# Nanobody edits against a Nudix hydrolase domain

The target is a Nudix hydrolase domain-containing protein from the Bacteroidota/Chlorobiota group.

Target sequence: MLSNDSIQHGYPRQTIHAAGGVVTYGQGSKQRLLIMFRRGVWDLPKGKVDPGETWAEAAIREVVEETGIAPPVICESIGLTQHQYHLDGQAIDKTTHWYWMEASLEELGQPQTEEGITELQWVSLREAHSLVGFDNLRLVLDAFGQKKWGDELITP

Starting nanobody, numbered sequentially along the chain: QVQLQESGGGLVQPGGSLRLSCAASGLTISDYDLSWYRQAPGKERELVATTGEGLPPPQYADSVKGRFTISRDNAKNTVSLQMNSLKPEDTAVYYCNLWNSYDDSAPEYWGQGTQVTVSS

Folding the sequences together gives this model.
Amino acid sequence: MLSNDSIQHGYPRQTIHAAGGVVTYGQGSKQRLLIMFRRGVWDLPKGKVDPGETWAEAAIREVVEETGIAPPVICESIGLTQHQYHLDGQAIDKTTHWYWMEASLEELGQPQTEEGITELQWVSLREAHSLVGFDNLRLVLDAFGQKKWGDELITP
Amino acid sequence: QVQLQESGGGLVQPGGSLRLSCAASGLTISDYDLSWYRQAPGKERELVATTGEGLPPPQYADSVKGRFTISRDNAKNTVSLQMNSLKPEDTAVYYCNLWNSYDDSAPEYWGQGTQVTVSS
Repeated sequence: MLSNDSIQHGYPRQTIHAAGGVVTYGQGSKQRLLIMFRRGVWDLPKGKVDPGETWAEAAIREVVEETGIAPPVICESIGLTQHQYHLDGQAIDKTTHWYWMEASLEELGQPQTEEGITELQWVSLREAHSLVGFDNLRLVLDAFGQKKWGDELITP
Repeated sequence: QVQLQESGGGLVQPGGSLRLSCAASGLTISDYDLSWYRQAPGKERELVATTGEGLPPPQYADSVKGRFTISRDNAKNTVSLQMNSLKPEDTAVYYCNLWNSYDDSAPEYWGQGTQVTVSS
């Protein structure tokens, strides 16, 4: 969607789609979530959608690429988050499509170190909520924990 | 052309202080997340401090918490690392790093490094 902002700068605002998720193992109080330590910040796996992929396909691929675990299975769509940022003067609107996925094993994984991912952890939802470094990820974890499934913008 | 220029390194006695600076040209640091890394001889490069717009407050390695402070000055297009109560184990080459937490396919930039030596 074009805005007055993008016209004013002489460039259309770029739209980027990404996908990723909350990857779980186990049930109930023993359920654990996979988080990754990327460049000093705890994060959830996610990345850009490639041409020809569905959102769900991209979410699975990015989890495998970034963490090295076996492909997880999609359970539900959690929703989406949106961010606006600038990169070298270019306005970018990023929409990230978030999924709950189940892993087949509580694997140690192989973090994608060449992309700055240096540690993987399986933690409780409460631990994940306190550890992740970005406010938007806390919104995703809240929606997951409250079982708010959907394809809409995640709100508090 | 993007360039990162570190300065402020040098020789200092234990307990002393140094302030490292990283000046960026060819890009706007407010578009980026900012980090300092260090590498001691024979060791892997390690994260020291990081800060960004989506990451308040700044994050620090446990070994430097309470002693080091990362800061940015968007108007001067610089990032700094104030290092207090320096110890011999802080001896390393220090690198500034710019990355983007919102877009992990965006370019990442590294400075050439500045030597910090803590010795009596």

All structures and binding outcomes described here come from computational prediction, not measurement.

## The binder's CDR3 and CDR1 loops

The first design makes the edit Y102P in CDR3. The starting nanobody, which serves as the current lead, has no reliably predicted position on the target, so its residues have no assignable contacts. Carrying Y102P, the nanobody is predicted to be a weaker binder than the current lead. Its position remains uncertain. Proline removes an aromatic ring and restricts the backbone, and either change could be costly.

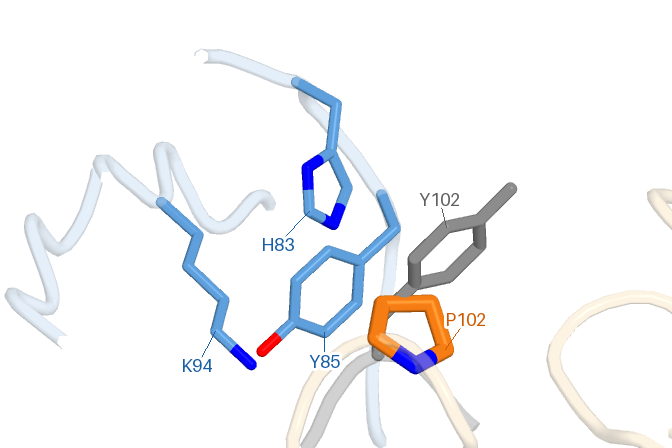
Binder edit Y102P beside target H83, Y85 and K94, with the old side chain in gray, the new one in orange and target residues in blue. Each close-up shows one of several predicted models, with close polar atoms joined by dashes; the text goes by what most predictions agree on, which may be fewer bonds.

N100H replaces a small CDR3 amide with an imidazole ring. Computationally, this design binds comparably to the current lead, and the edit is set aside. No dependable binding mode emerges.

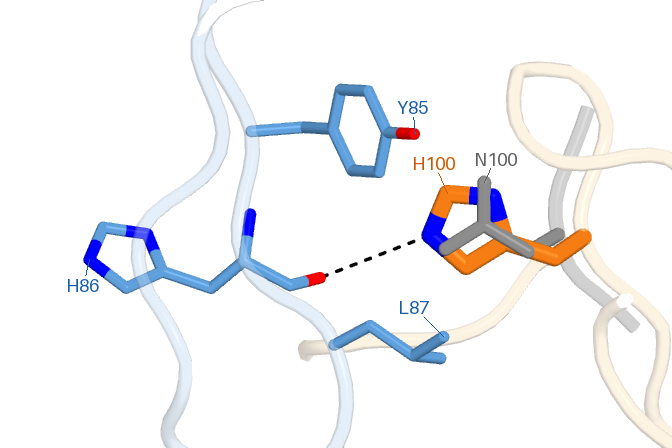
Binder edit N100H with target Y85, H86 and L87.

S105Y puts a large aromatic in place of a CDR3 serine. Prediction places it below the current lead. The ring may be hard to accommodate, but the complex is too uncertain to confirm this.

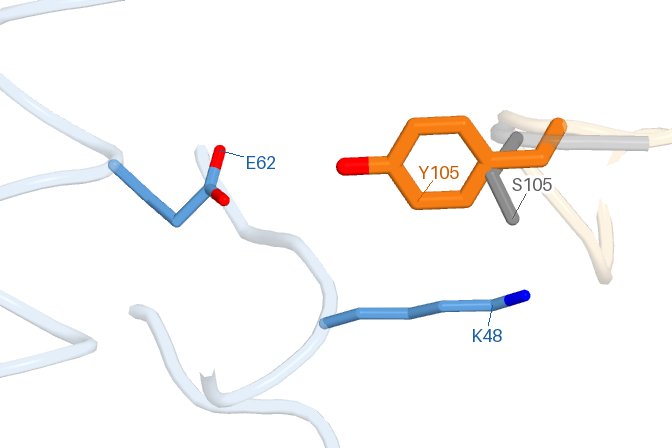
Binder edit S105Y with target K48 and E62.

The next design pairs L27F in CDR1 with a charge reversal in CDR3, D103K. Should both be adopted, the target is expected to be held more weakly. Neither new residue has dependable contacts, and their effects cannot be separated.

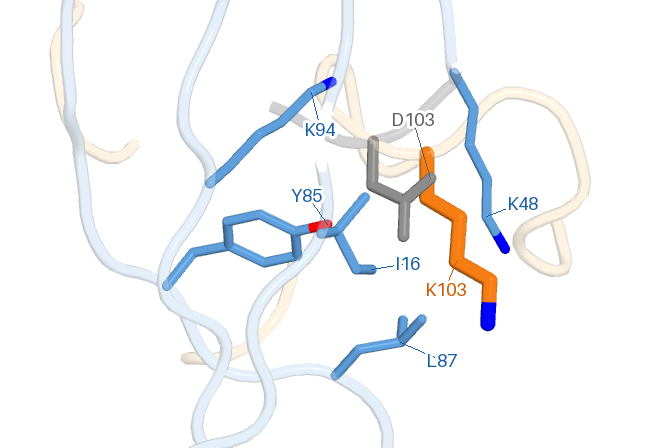
Binder edit D103K with target I16, K48, Y85, L87 and K94.

W99Q exchanges a CDR3 tryptophan for a polar amide. We would expect this variant to bind more weakly than the current lead. The binder is still not placed reliably, although the loss of a broad aromatic surface is a plausible cause.

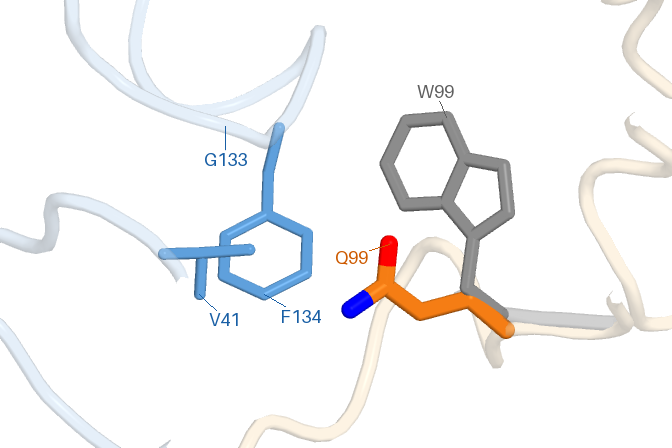
Binder edit W99Q with target V41, G133 and F134, the old binder laid onto the new pose.

D31A removes a carboxylate from CDR1. Relative to the current lead, the predicted outcome is a loss. There are no trustworthy contacts to explain it.

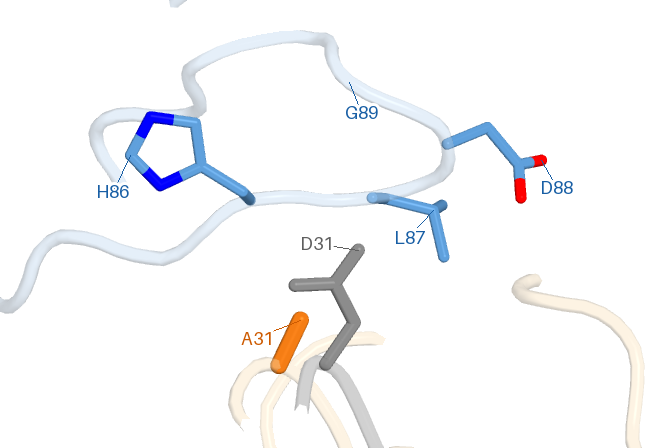
Binder edit D31A with target H86, L87, D88 and G89.

W99R introduces a long, positively charged side chain in CDR3. With this edit, the nanobody is predicted to be a weaker binder than the current lead, again without a settled position. Together with W99Q, this suggests that the site prefers a ring to a flexible polar chain.

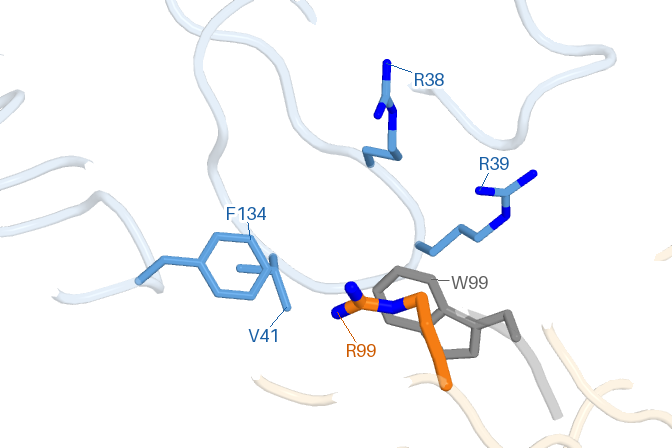
Binder edit W99R with target R38, R39, V41 and F134.

S101I swaps a CDR3 serine for a branched hydrocarbon. In the computation, the design binds about as well as the current lead and is not retained. How it sits on the target is unresolved.

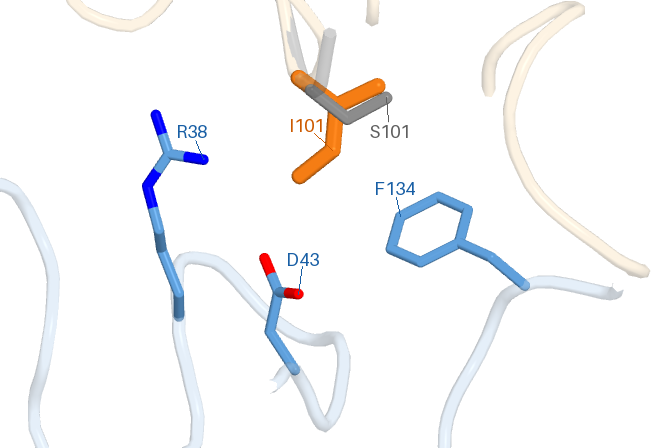
Binder edit S101I with target R38, D43 and F134.

D33M replaces a CDR1 aspartate with a flexible, nonpolar side chain. Prediction ranks it above the current lead, and it is carried forward. The binder now has a well-defined position, with M33 resting against target F134. Methionine probably suits this aromatic neighbor because it can mold to the ring, whereas burying aspartate would mean stripping water from a charge.

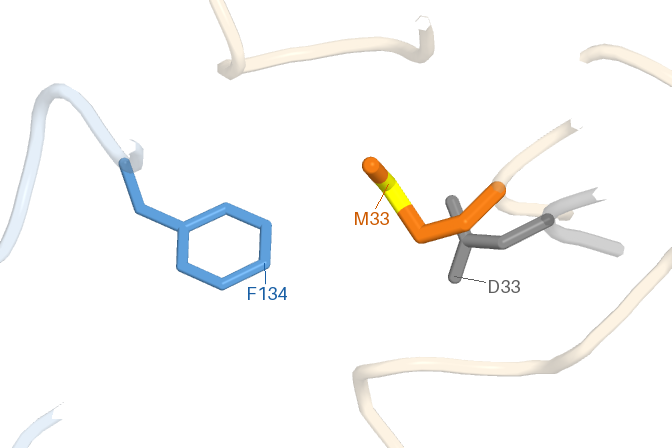
Binder edit D33M with target F134.

## Contacts around the target's D135, Y85 and L87

P56I in CDR2 is combined with N100H in CDR3. In the current lead, P56 lies against target D135 and N100 against target Y85. With both adopted, the target is expected to be held more tightly, and this design becomes the current lead.

I56 covers target G133, F134, D135 and R138, while H100 keeps the Y85 contact and hydrogen-bonds to the backbone of target H86. Elsewhere, binder D31 and T50 form hydrogen bonds to the target backbone at H86 and G40, respectively, and binder L47 meets target F37. Binder S101 leaves target F134, and binder D104 moves away from the like-charged target E115. Broader packing and added hydrogen bonds could both contribute. N100H alone made no clear difference, but that was before D33M, so neither edit can take sole credit.

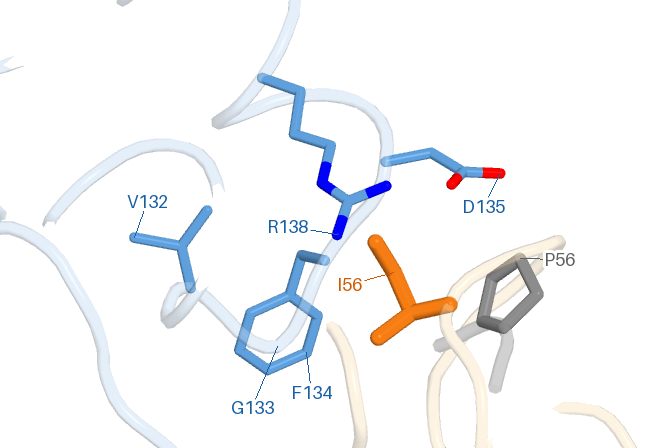
Binder edit P56I with target V132, G133, F134, D135 and R138.

Y32F removes the hydroxyl from a CDR1 tyrosine that only grazes target L87. We would expect weaker binding than the current lead's, so Y32 stays. F32 has no persistent target contact. Binder L47 and T50 lose their hold on target F37 and G40, while binder D31, G54 and L55 gain contacts with target H86, D135 and V41, respectively. The hydroxyl may help support the loop, but these mixed changes do not establish a cause.

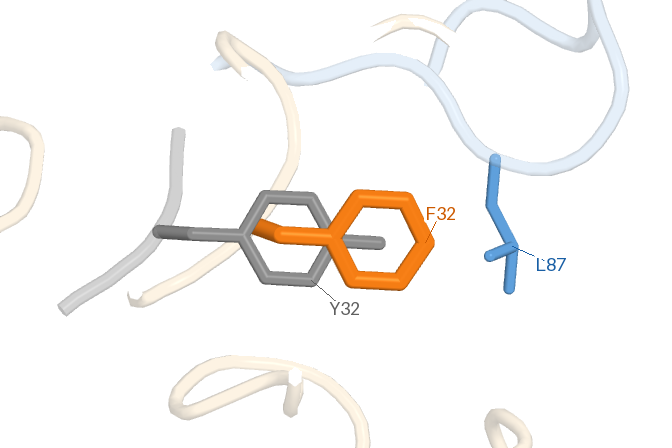
Binder edit Y32F with target L87.

## CDR3 near the target's R39 and E115

W99Y shrinks a ring that contacts target R39, V41 and F134 and hydrogen-bonds to the R39 backbone. Against the current lead, the predicted outcome is a gain, and the edit is kept. Y99 retains only the packing against R39. In CDR2, however, L55 now reaches target V41 and G133, and G54 forms a backbone-to-backbone hydrogen bond with target D135. The binder's contacts with target F37 and G40 disappear.

Tyrosine may let CDR2 settle closer while preserving the aromatic face that glutamine and arginine lacked in the starting background. Similar shifts accompanied the unfavorable Y32F edit, though, so they cannot be the whole explanation.

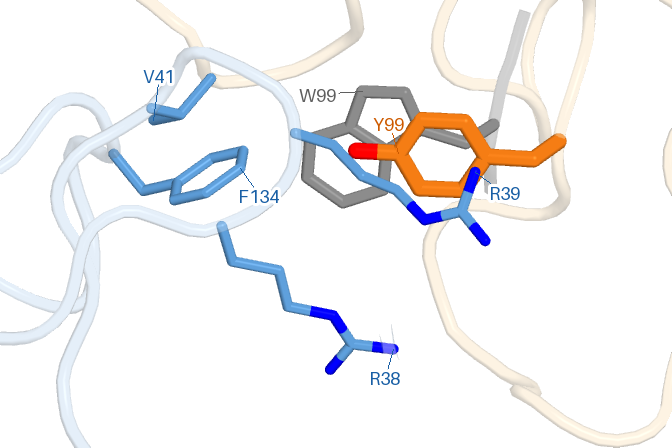
Binder edit W99Y with target R38, R39, V41 and F134.

D104E lengthens an acidic side chain that, in the current lead, again sits near target E115. Carrying D104E, the nanobody is predicted to bind no differently, and D104 is retained. E104 forms a salt bridge with target R38, but lies close to both E66 and E115 of the target. The new attraction is probably offset by repulsion.

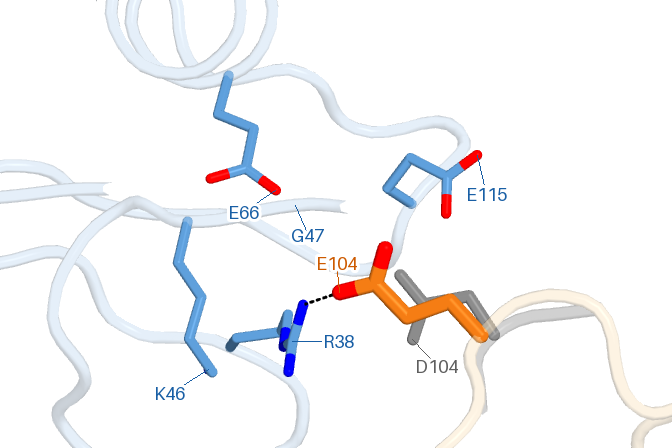
Binder edit D104E with target R38, K46, G47, E66 and E115.

## CDR2 and CDR3 near the target's F134 and Y85

P57T changes a CDR2 proline that makes no lasting contact with the target. Computationally, this design binds favorably compared with the current lead and replaces it. T57 also stays off the target, but its neighbor I56 regains packing against target G133, F134 and R138. I56 gives up a backbone hydrogen bond to R138, and binder D103 loses contact with target L87. The benefit is probably indirect, with removal of the proline freeing the loop to seat I56.

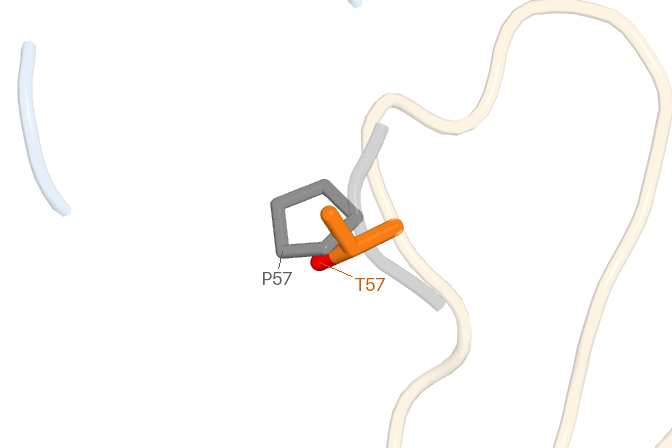
Binder edit P57T, with no target residue close enough to be drawn.

L55M alters a CDR2 leucine nestled against target V41, G133 and F134. Prediction puts it level with the current lead, and leucine stays. M55 keeps V41 and F134 but loses G133, while binder D103 recovers its contact with target L87. This patch appears to accept either nonpolar side chain.

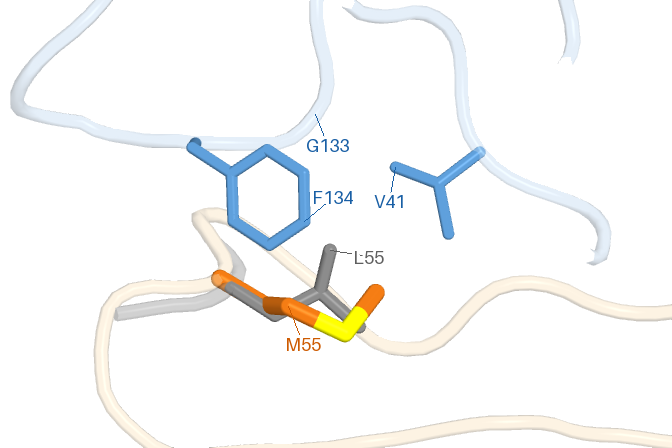
Binder edit L55M with target V41, G133 and F134.

I56A is paired with D103Y. I56 lies across target G133, F134, D135 and R138, with a backbone hydrogen bond to G133. D103 forms a salt bridge with target K48 and both packs against and hydrogen-bonds to target Y85. Should these edits be adopted, the target is expected to be held far more weakly, and the pair is rejected. The binder can no longer be placed reliably. Alanine removes most of a hydrophobic anchor and tyrosine removes a paired charge, but the share of each in the loss is unknown.

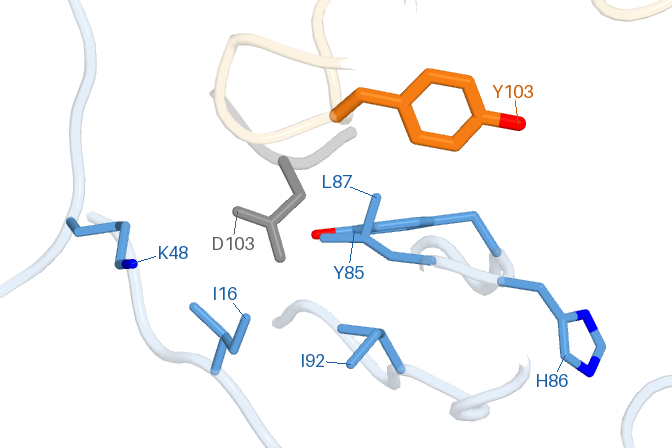
Binder edit D103Y with target I16, K48, Y85, H86, L87 and I92.

## The overall complex

The best design carries D33M, P56I, P57T, W99Y and N100H. It is predicted to bind far better than the starting nanobody, with a confidently modelled interface.

Final sequence: QVQLQESGGGLVQPGGSLRLSCAASGLTISDYMLSWYRQAPGKERELVATTGEGLITPQYADSVKGRFTISRDNAKNTVSLQMNSLKPEDTAVYYCNLYHSYDDSAPEYWGQGTQVTVSS

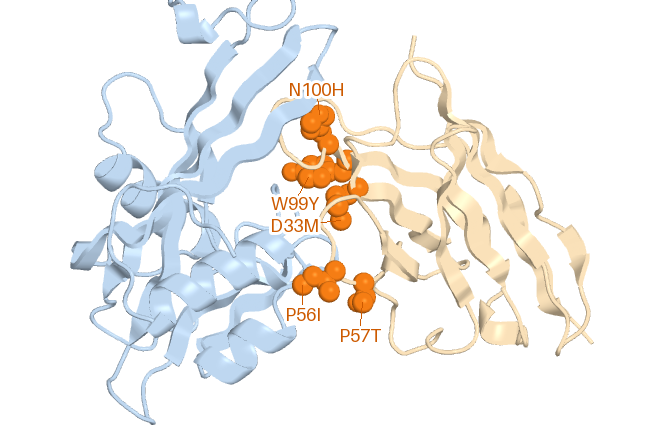
The whole final complex, with the target in pale blue, the binder in pale orange and side chains that differ from the start as orange spheres.

## What the target wants from a binder

The predictions favor nonpolar side chains around target F134: methionine at binder position 33, leucine or methionine at 55, and isoleucine at 56. The backbones of binder G54 and I56 hydrogen-bond to target D135 and G133, respectively, and threonine is preferred to proline at binder position 57. Binder position 99 favors an aromatic against target R39, with tyrosine ahead of tryptophan.

Around target Y85, the modelled interface combines rings with polar partners. Binder H100 and Y102 lie against Y85, with Y102 also reaching target H83 and K94. Binder D31 hydrogen-bonds to the target H86 backbone, and binder A106 touches target L87. The target's basic residues are met by acids or hydroxyls: binder D103 and S105 at K48, and binder E108 at R39.

The predictions argue against binder edits that restore the charge at 33, put glutamine or arginine at 99, place proline at 102 or tyrosine at 105, or remove the D31 carboxylate or Y32 hydroxyl. Most of these were tested only before a reliable binding mode emerged. Trimming I56 while replacing D103 is strongly disfavored, and lengthening the acid at 104 brings no predicted advantage beside target E66 and E115.